Target, a DUF736 domain-containing protein: MANLGDFTRTETGFTGPFEGLGIEGPLTFVPAKPSEAENAPTYRILLGDKNGRDIGAGWSHVGEKAGEFVSIEVYSPLFGWLRANLFRDSDDDDTAWSLHTNDQRTKRAEGADN

Starting design, a 75-residue minibinder: SSELLERLRELLEKLEGMNPDEMRKFFKEQWKENGRPPGFFNDEDGDFEDVDEDDVKEFFRHLKDEIRRAIERLQ

This is the structural model for those sequences.
Amino acid sequence: MANLGDFTRTETGFTGPFEGLGIEGPLTFVPAKPSEAENAPTYRILLGDKNGRDIGAGWSHVGEKAGEFVSIEVYSPLFGWLRANLFRDSDDDDTAWSLHTNDQRTKRAEGADN
Amino acid sequence: SSELLERLRELLEKLEGMNPDEMRKFFKEQWKENGRPPGFFNDEDGDFEDVDEDDVKEFFRHLKDEIRRAIERLQ
């Protein structure tokens, strides 16, 4: 139930729908400009296609044991910053990925259930 | 939920009734709470005071659109 959309890896990034509330439309990940900053993002995230509004960024994480995943932050005018992680669906297919919220795990304000 | 739907409808009605000064105040509060909204300015520099009225209107257009779509999904 935490799946926020099925994404496809492209030659330079990703594309897929955003299934959460607050942002309506597909997302397109494109390479961020190269930067020497230590926390520079790997991707910019556009709403729609490659000409869409820039709504956030993604960071690629690669480990020898964990493999690649991409953390993202995207801005919703309605809800503010939304955070999620993009994971490969299986080890056998590099093209199929899915976006998952990580809010389920933690204390995202704990004010949800008073 | 029905409570979220009601809140969204009330918010949309409130936003539709705002004059430019109210819109700018609301936008300032969003900036304070969430930081600079990406993609609503030509340059990423600048203080809130540098945001012109057209940028505020564009932000509100997107906000209202997202509220309308959320209402449609929850109905």

The site on the target comprised the loop from Gly20 to Glu24, strand residues around Arg53 and Ile55, and a largely hydrophobic stretch from Tyr75 to Trp81, with Pro77 and Leu78 in a loop between strands. The binder met it mainly through helix 3 and the loop after helix 2. All structures and binding outcomes described here were computed, and none was measured. Each round edited the baseline, meaning the best design up to that point.

In round 1, E66K in the binder was expected to lower affinity sharply. Glu66, on helix 3, had lain against target Gly22, Ile23 and Glu24 and hydrogen-bonded to the backbone of the latter two. The variant could not be placed reliably on the target, plausibly because lysine cannot accept hydrogen bonds from backbone amides as a carboxylate can.

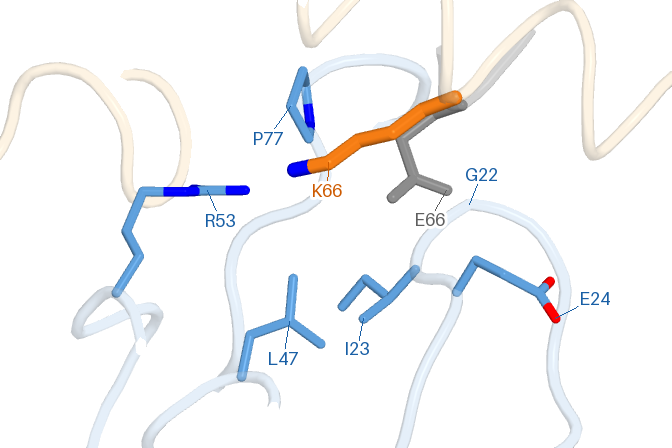
E66K overlaid on the earlier pose near target Gly22, Ile23 and Glu24, with the old side chain gray, the new one orange and target residues blue. Only one of the repeated predictions is pictured each time, with dashes for its possible hydrogen bonds; a bond that most other predictions lack is treated as absent in the text.

In round 2, variant F59H gave a large loss in predicted affinity. Binder Phe59, on helix 3, had rested on target Tyr75 and Pro77, and histidine yielded no dependable complex. A smaller, more polar ring was probably a poor match for this nonpolar patch.

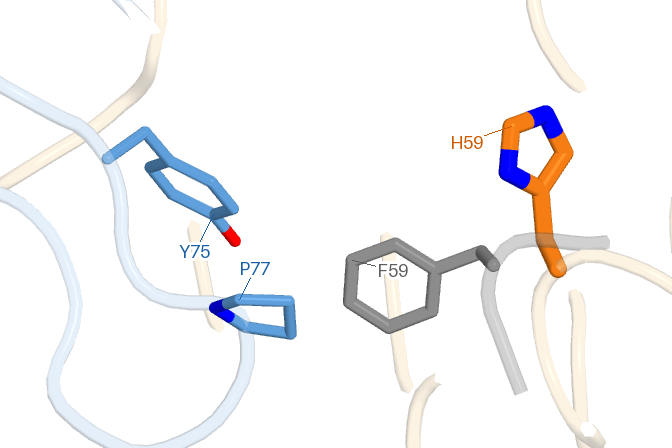
F59H overlaid on the earlier pose, with target Tyr75 and Pro77.

What L11H and A70G did to modelled binding in round 3 was weaken it greatly. Binder Leu11 (helix 1) had grazed target Leu78, and binder Ala70 (helix 3) had grazed both that residue and target Leu21. The variant's position was uncertain. Histidine may have disturbed hydrophobic packing, or glycine loosened the helix, but the effects were not separable.

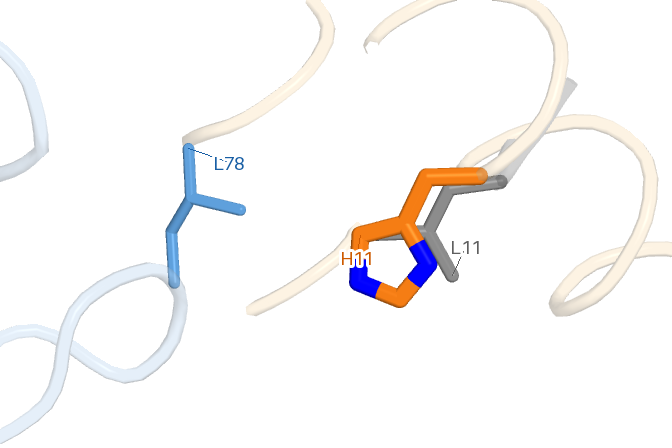
L11H overlaid on the earlier pose, with target Leu78.

In round 4, L63Y was predicted to reduce affinity severely. Leu63, on binder helix 3, had sat against target Pro77 and Leu78, whereas tyrosine gave no convincing bound arrangement. The space there seemed too tight for a large aromatic side chain.

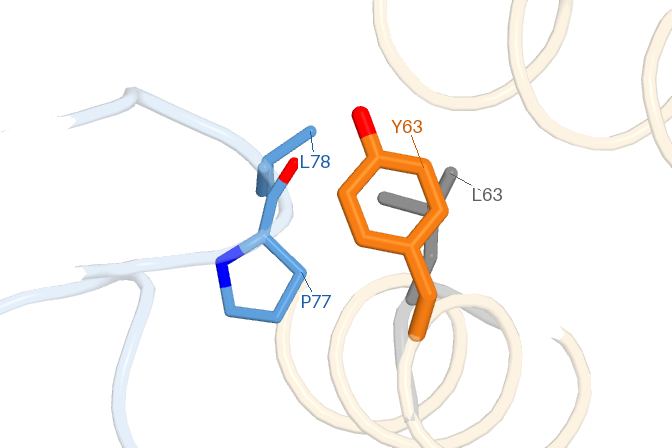
L63Y overlaid on the earlier pose, with target Pro77 and Leu78.

Round 5 paired A70S with L74E, for a large predicted affinity loss. Both helix 3 residues had lightly touched target Leu21, with binder Ala70 also near target Leu78. The variant did not dock reliably. Polar groups may have been unwelcome beside these leucines, though neither edit could be blamed alone.

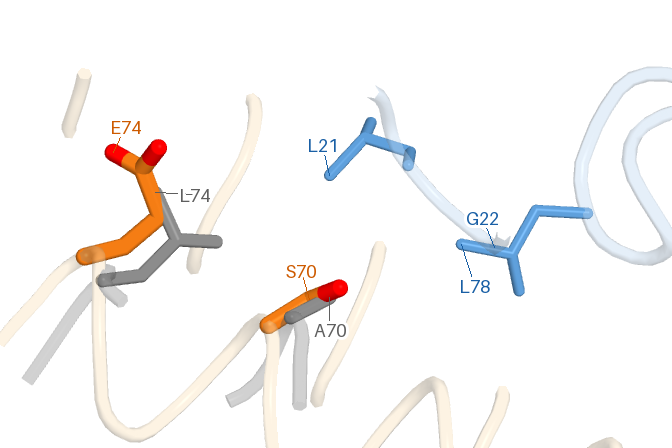
A70S and L74E, with target Leu21, Gly22 and Leu78.

What A70V did to predicted binding in round 6 was strengthen it. Where alanine had only brushed target Leu21 and Leu78, valine packed against target Phe79, suggesting that it filled spare hydrophobic space. Binder Glu66 gained packing and a hydrogen bond with target Ser76, and binder Asn34 reached target Tyr75, while binder Arg73 lost its hydrogen bond to the target Glu19 backbone. A70V became the first edit carried forward.

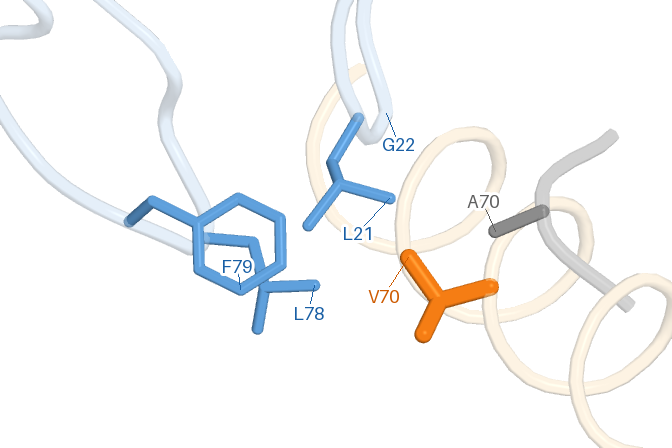
A70V, with target Leu21, Gly22, Leu78 and Phe79.

In round 7, F40Y and E66D together were expected to lower affinity steeply. In the new baseline, binder loop residue Phe40 had scarcely reached target Arg53, while binder Glu66 had contacted target Gly22, Ser76 and Leu78, hydrogen-bonding to the serine. No trustworthy complex emerged. Aspartate may have been too short to keep that bond, but the tyrosine could also have contributed.

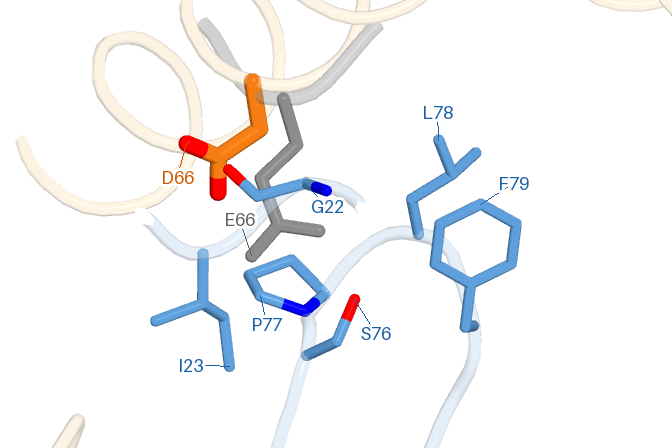
E66D overlaid on the earlier pose, with target Gly22, Ser76 and Leu78.

In round 8, the variant carrying P38W and F59L showed a large loss of computed affinity. Binder loop residue Pro38 had nestled among target Ile55, Tyr75 and Trp81, and binder Phe59 had covered target Tyr75 and Pro77. The variant's binding mode was unresolved. Crowding by tryptophan and loss of the phenyl ring were both possible causes.

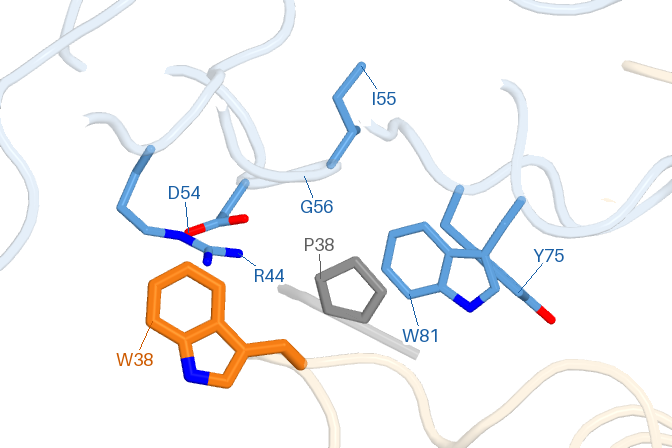
P38W overlaid on the earlier pose, with target Ile55, Tyr75 and Trp81.

The effect of L4Y in round 9 was to weaken modelled binding markedly. Leu4, on binder helix 1, had made no consistent contact with the target, yet the variant could not be placed with confidence. The contacts did not explain this result.

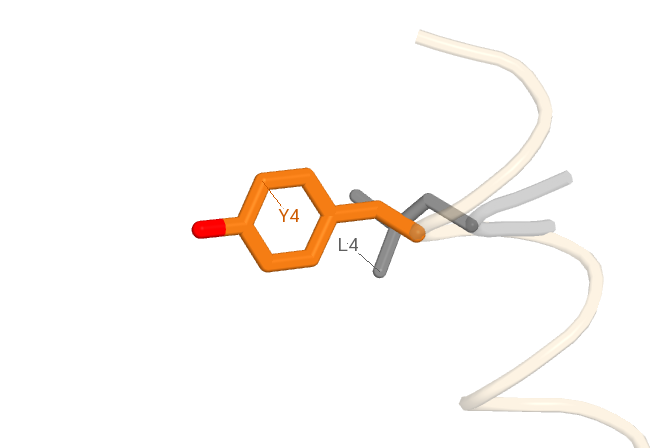
L4Y overlaid on the earlier pose, with no target residue close enough to draw.

In round 10, H62L was expected to raise affinity. His62, on binder helix 3, had both packed against and hydrogen-bonded to target Arg53. Leucine kept only the packing, and binder Glu66 stopped packing against target Ser76. The histidine's hydrogen bond thus appeared dispensable, perhaps because leucine suited the aliphatic part of the arginine. H62L joined A70V in the baseline.

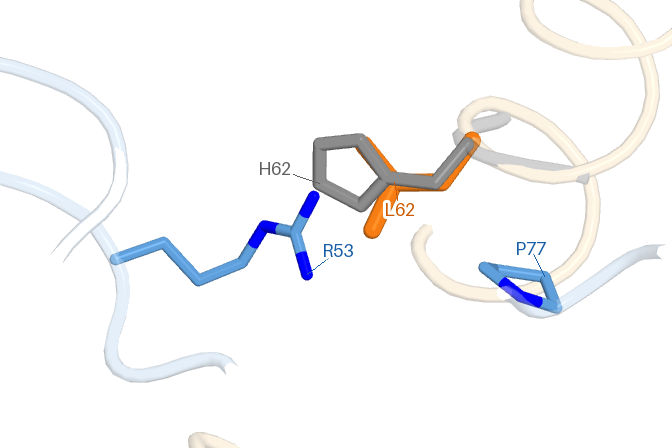
H62L, with target Arg53 and Pro77.

Round 11 combined Q30Y and I67V and brought a large predicted loss. Binder Gln30, on helix 2, had hydrogen-bonded to the target Pro77 backbone. Tyrosine kept that bond, added one to target Tyr75 and packed against both residues, while Val67 on binder helix 3 still touched target Leu78. Binder Phe40 also reached target Pro77. However, binder Asn34 lost its contact with target Tyr75 and its backbone hydrogen bond to target Trp81, and binder Pro38 left target Ile55. The new contacts may have displaced more useful ones, though neither edit was isolated.

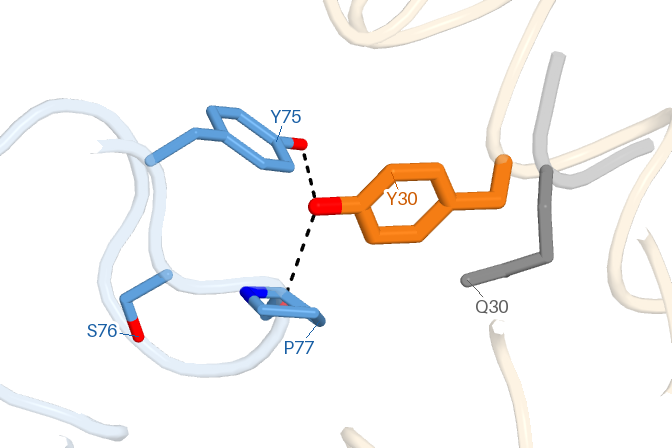
Q30Y, with target Tyr75, Ser76 and Pro77.

What R73W did to computed binding in round 12 was weaken it. Arg73, near the end of binder helix 3, had formed a salt bridge with target Glu24 and a hydrogen bond to the target Gly20 backbone, and had leaned on target Leu21. Tryptophan retained only the leucine contact, suggesting that the polar interactions mattered.

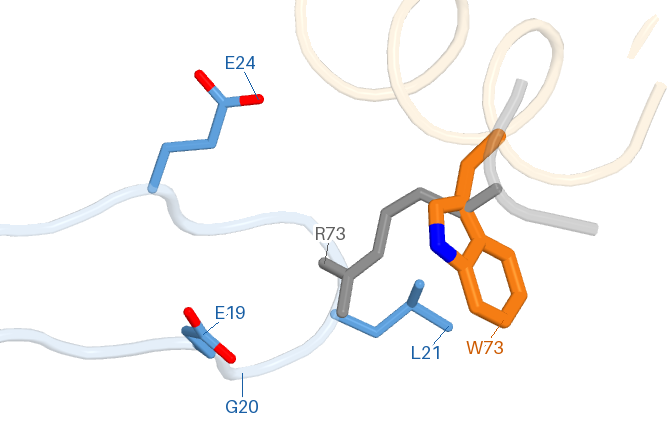
R73W, with target Glu19, Gly20, Leu21 and Glu24.

In round 13, P37V was predicted to lower affinity greatly. Both proline and valine at this binder loop position lay against target Tyr75, so the contacts offered no explanation. Proline's restricted backbone may have helped hold the loop in shape.

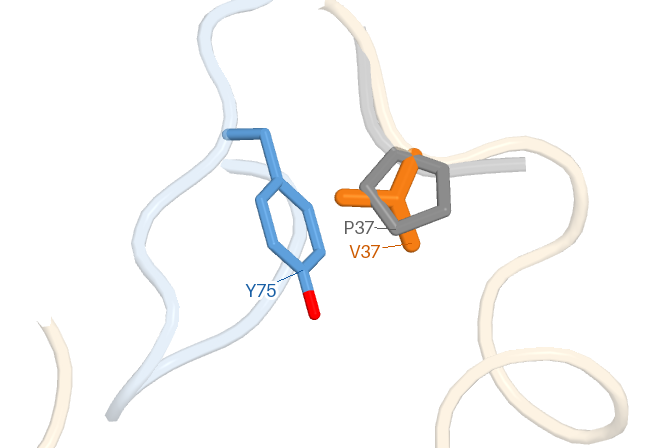
P37V, with target Tyr75.

In round 14, the variant with L8R and L63F showed a steep fall in predicted affinity. Binder Leu8, on helix 1, had packed against target Leu78, whereas arginine merely skimmed target Leu78, Phe79, Ala112 and Asp113. Binder Phe63 still met target Pro77 and Leu78, but the pose shifted. Binder Asn34 lost its hold on target Tyr75 and Trp81, and binder Val70 parted from target Leu21. As with L63Y, excess bulk was a possible cause, as was the new charge at position 8.

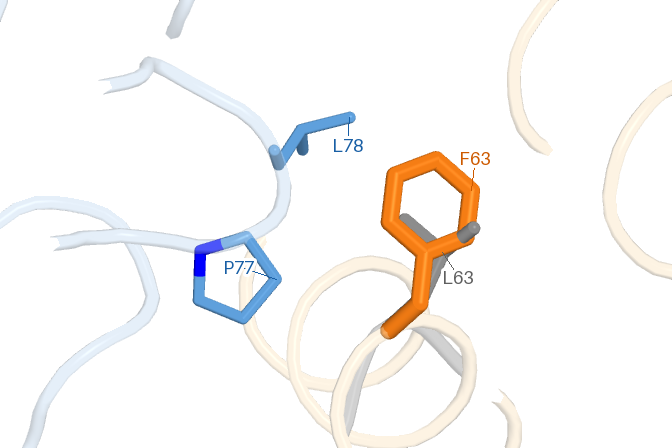
L63F, with the old binder overlaid on the new pose beside target Pro77 and Leu78.

What R36D did to modelled binding in round 15 was weaken it severely. Binder loop residue Arg36 had made only glancing contact with target Trp81, and aspartate left no reliable pose. So slight a contact did not account for the loss, although reversing the charge might have altered the loop.

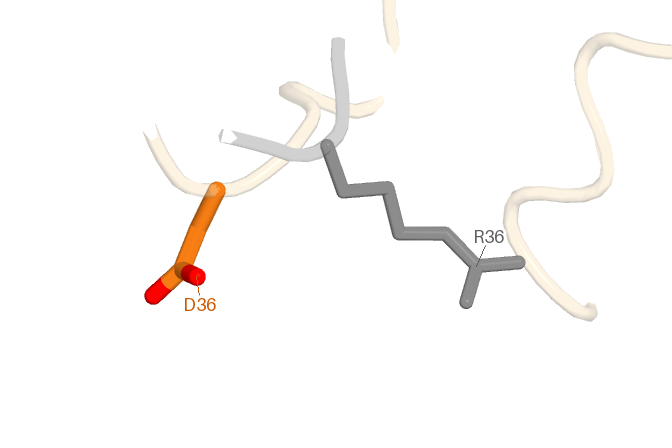
R36D, with no target residue close enough to draw.

In round 16, Q30E was expected to leave affinity about the same. Binder residue 30 traded its hydrogen bond to the target Pro77 backbone for packing and a hydrogen bond with target Tyr75. Binder Asn34 gained packing against target Trp81, while binder Val70 lost target Leu21. These changes apparently balanced, and the baseline kept its glutamine.

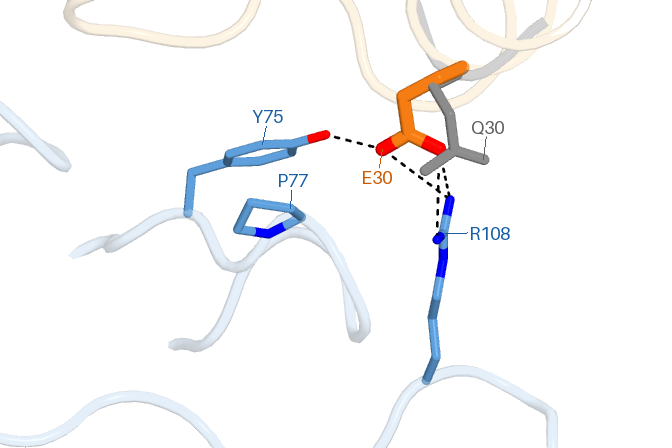
Q30E, with the old binder overlaid on the new pose beside target Tyr75, Pro77 and Arg108.

In round 17, the variant with F40I and G46A gave a predicted affinity gain. Neither binder loop position contacted the target consistently in the baseline or the variant, and binder Asn34 lost its packing against target Tyr75, so the contacts did not explain the gain. A better-ordered loop was one possibility, but neither edit could be credited alone. Both were carried forward.

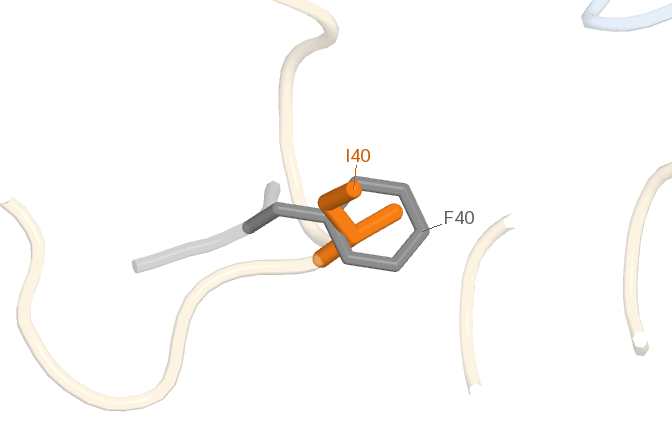
F40I, with no target residue close enough to draw.

The best design overall carried F40I, G46A, H62L and A70V. It was predicted to bind far better than the starting design, with a confidently modelled interface.

Final design: SSELLERLRELLEKLEGMNPDEMRKFFKEQWKENGRPPGIFNDEDADFEDVDEDDVKEFFRLLKDEIRRVIERLQ

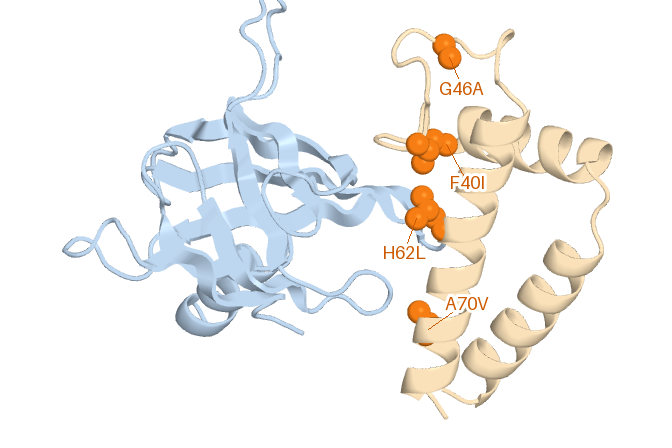
The whole final complex, with the target pale blue, the binder pale orange and the side chains changed by F40I, G46A, H62L and A70V as orange spheres.

The predictions favored a closely fitted hydrophobic surface over target Tyr75, Pro77 and Leu78. The binder supplied it through an aromatic Phe59 and aliphatic Leu8, Leu63 and Ile67, with its loop prolines Pro37 and Pro38 against target Tyr75 and a backbone hydrogen bond from its Asn34 to target Trp81. Modest nonpolar side chains were preferred at binder position 62, against target Arg53, and position 70, near target Leu21 and Phe79. The favored polar partners were binder Glu66, hydrogen-bonded to target Ser76, and binder Arg73, paired with target Glu24.

On the binder, single edits argued against lysine at 66, histidine at 59, tyrosine at 63 or 4, tryptophan at 73, valine at 37 and aspartate at 36. Paired edits cautioned, less directly, against polar or charged residues beside target Leu21 and Leu78, a shorter acid at binder position 66, and added bulk at binder positions 30 and 38. Overall, the predictions favored small adjustments that preserved the existing fit.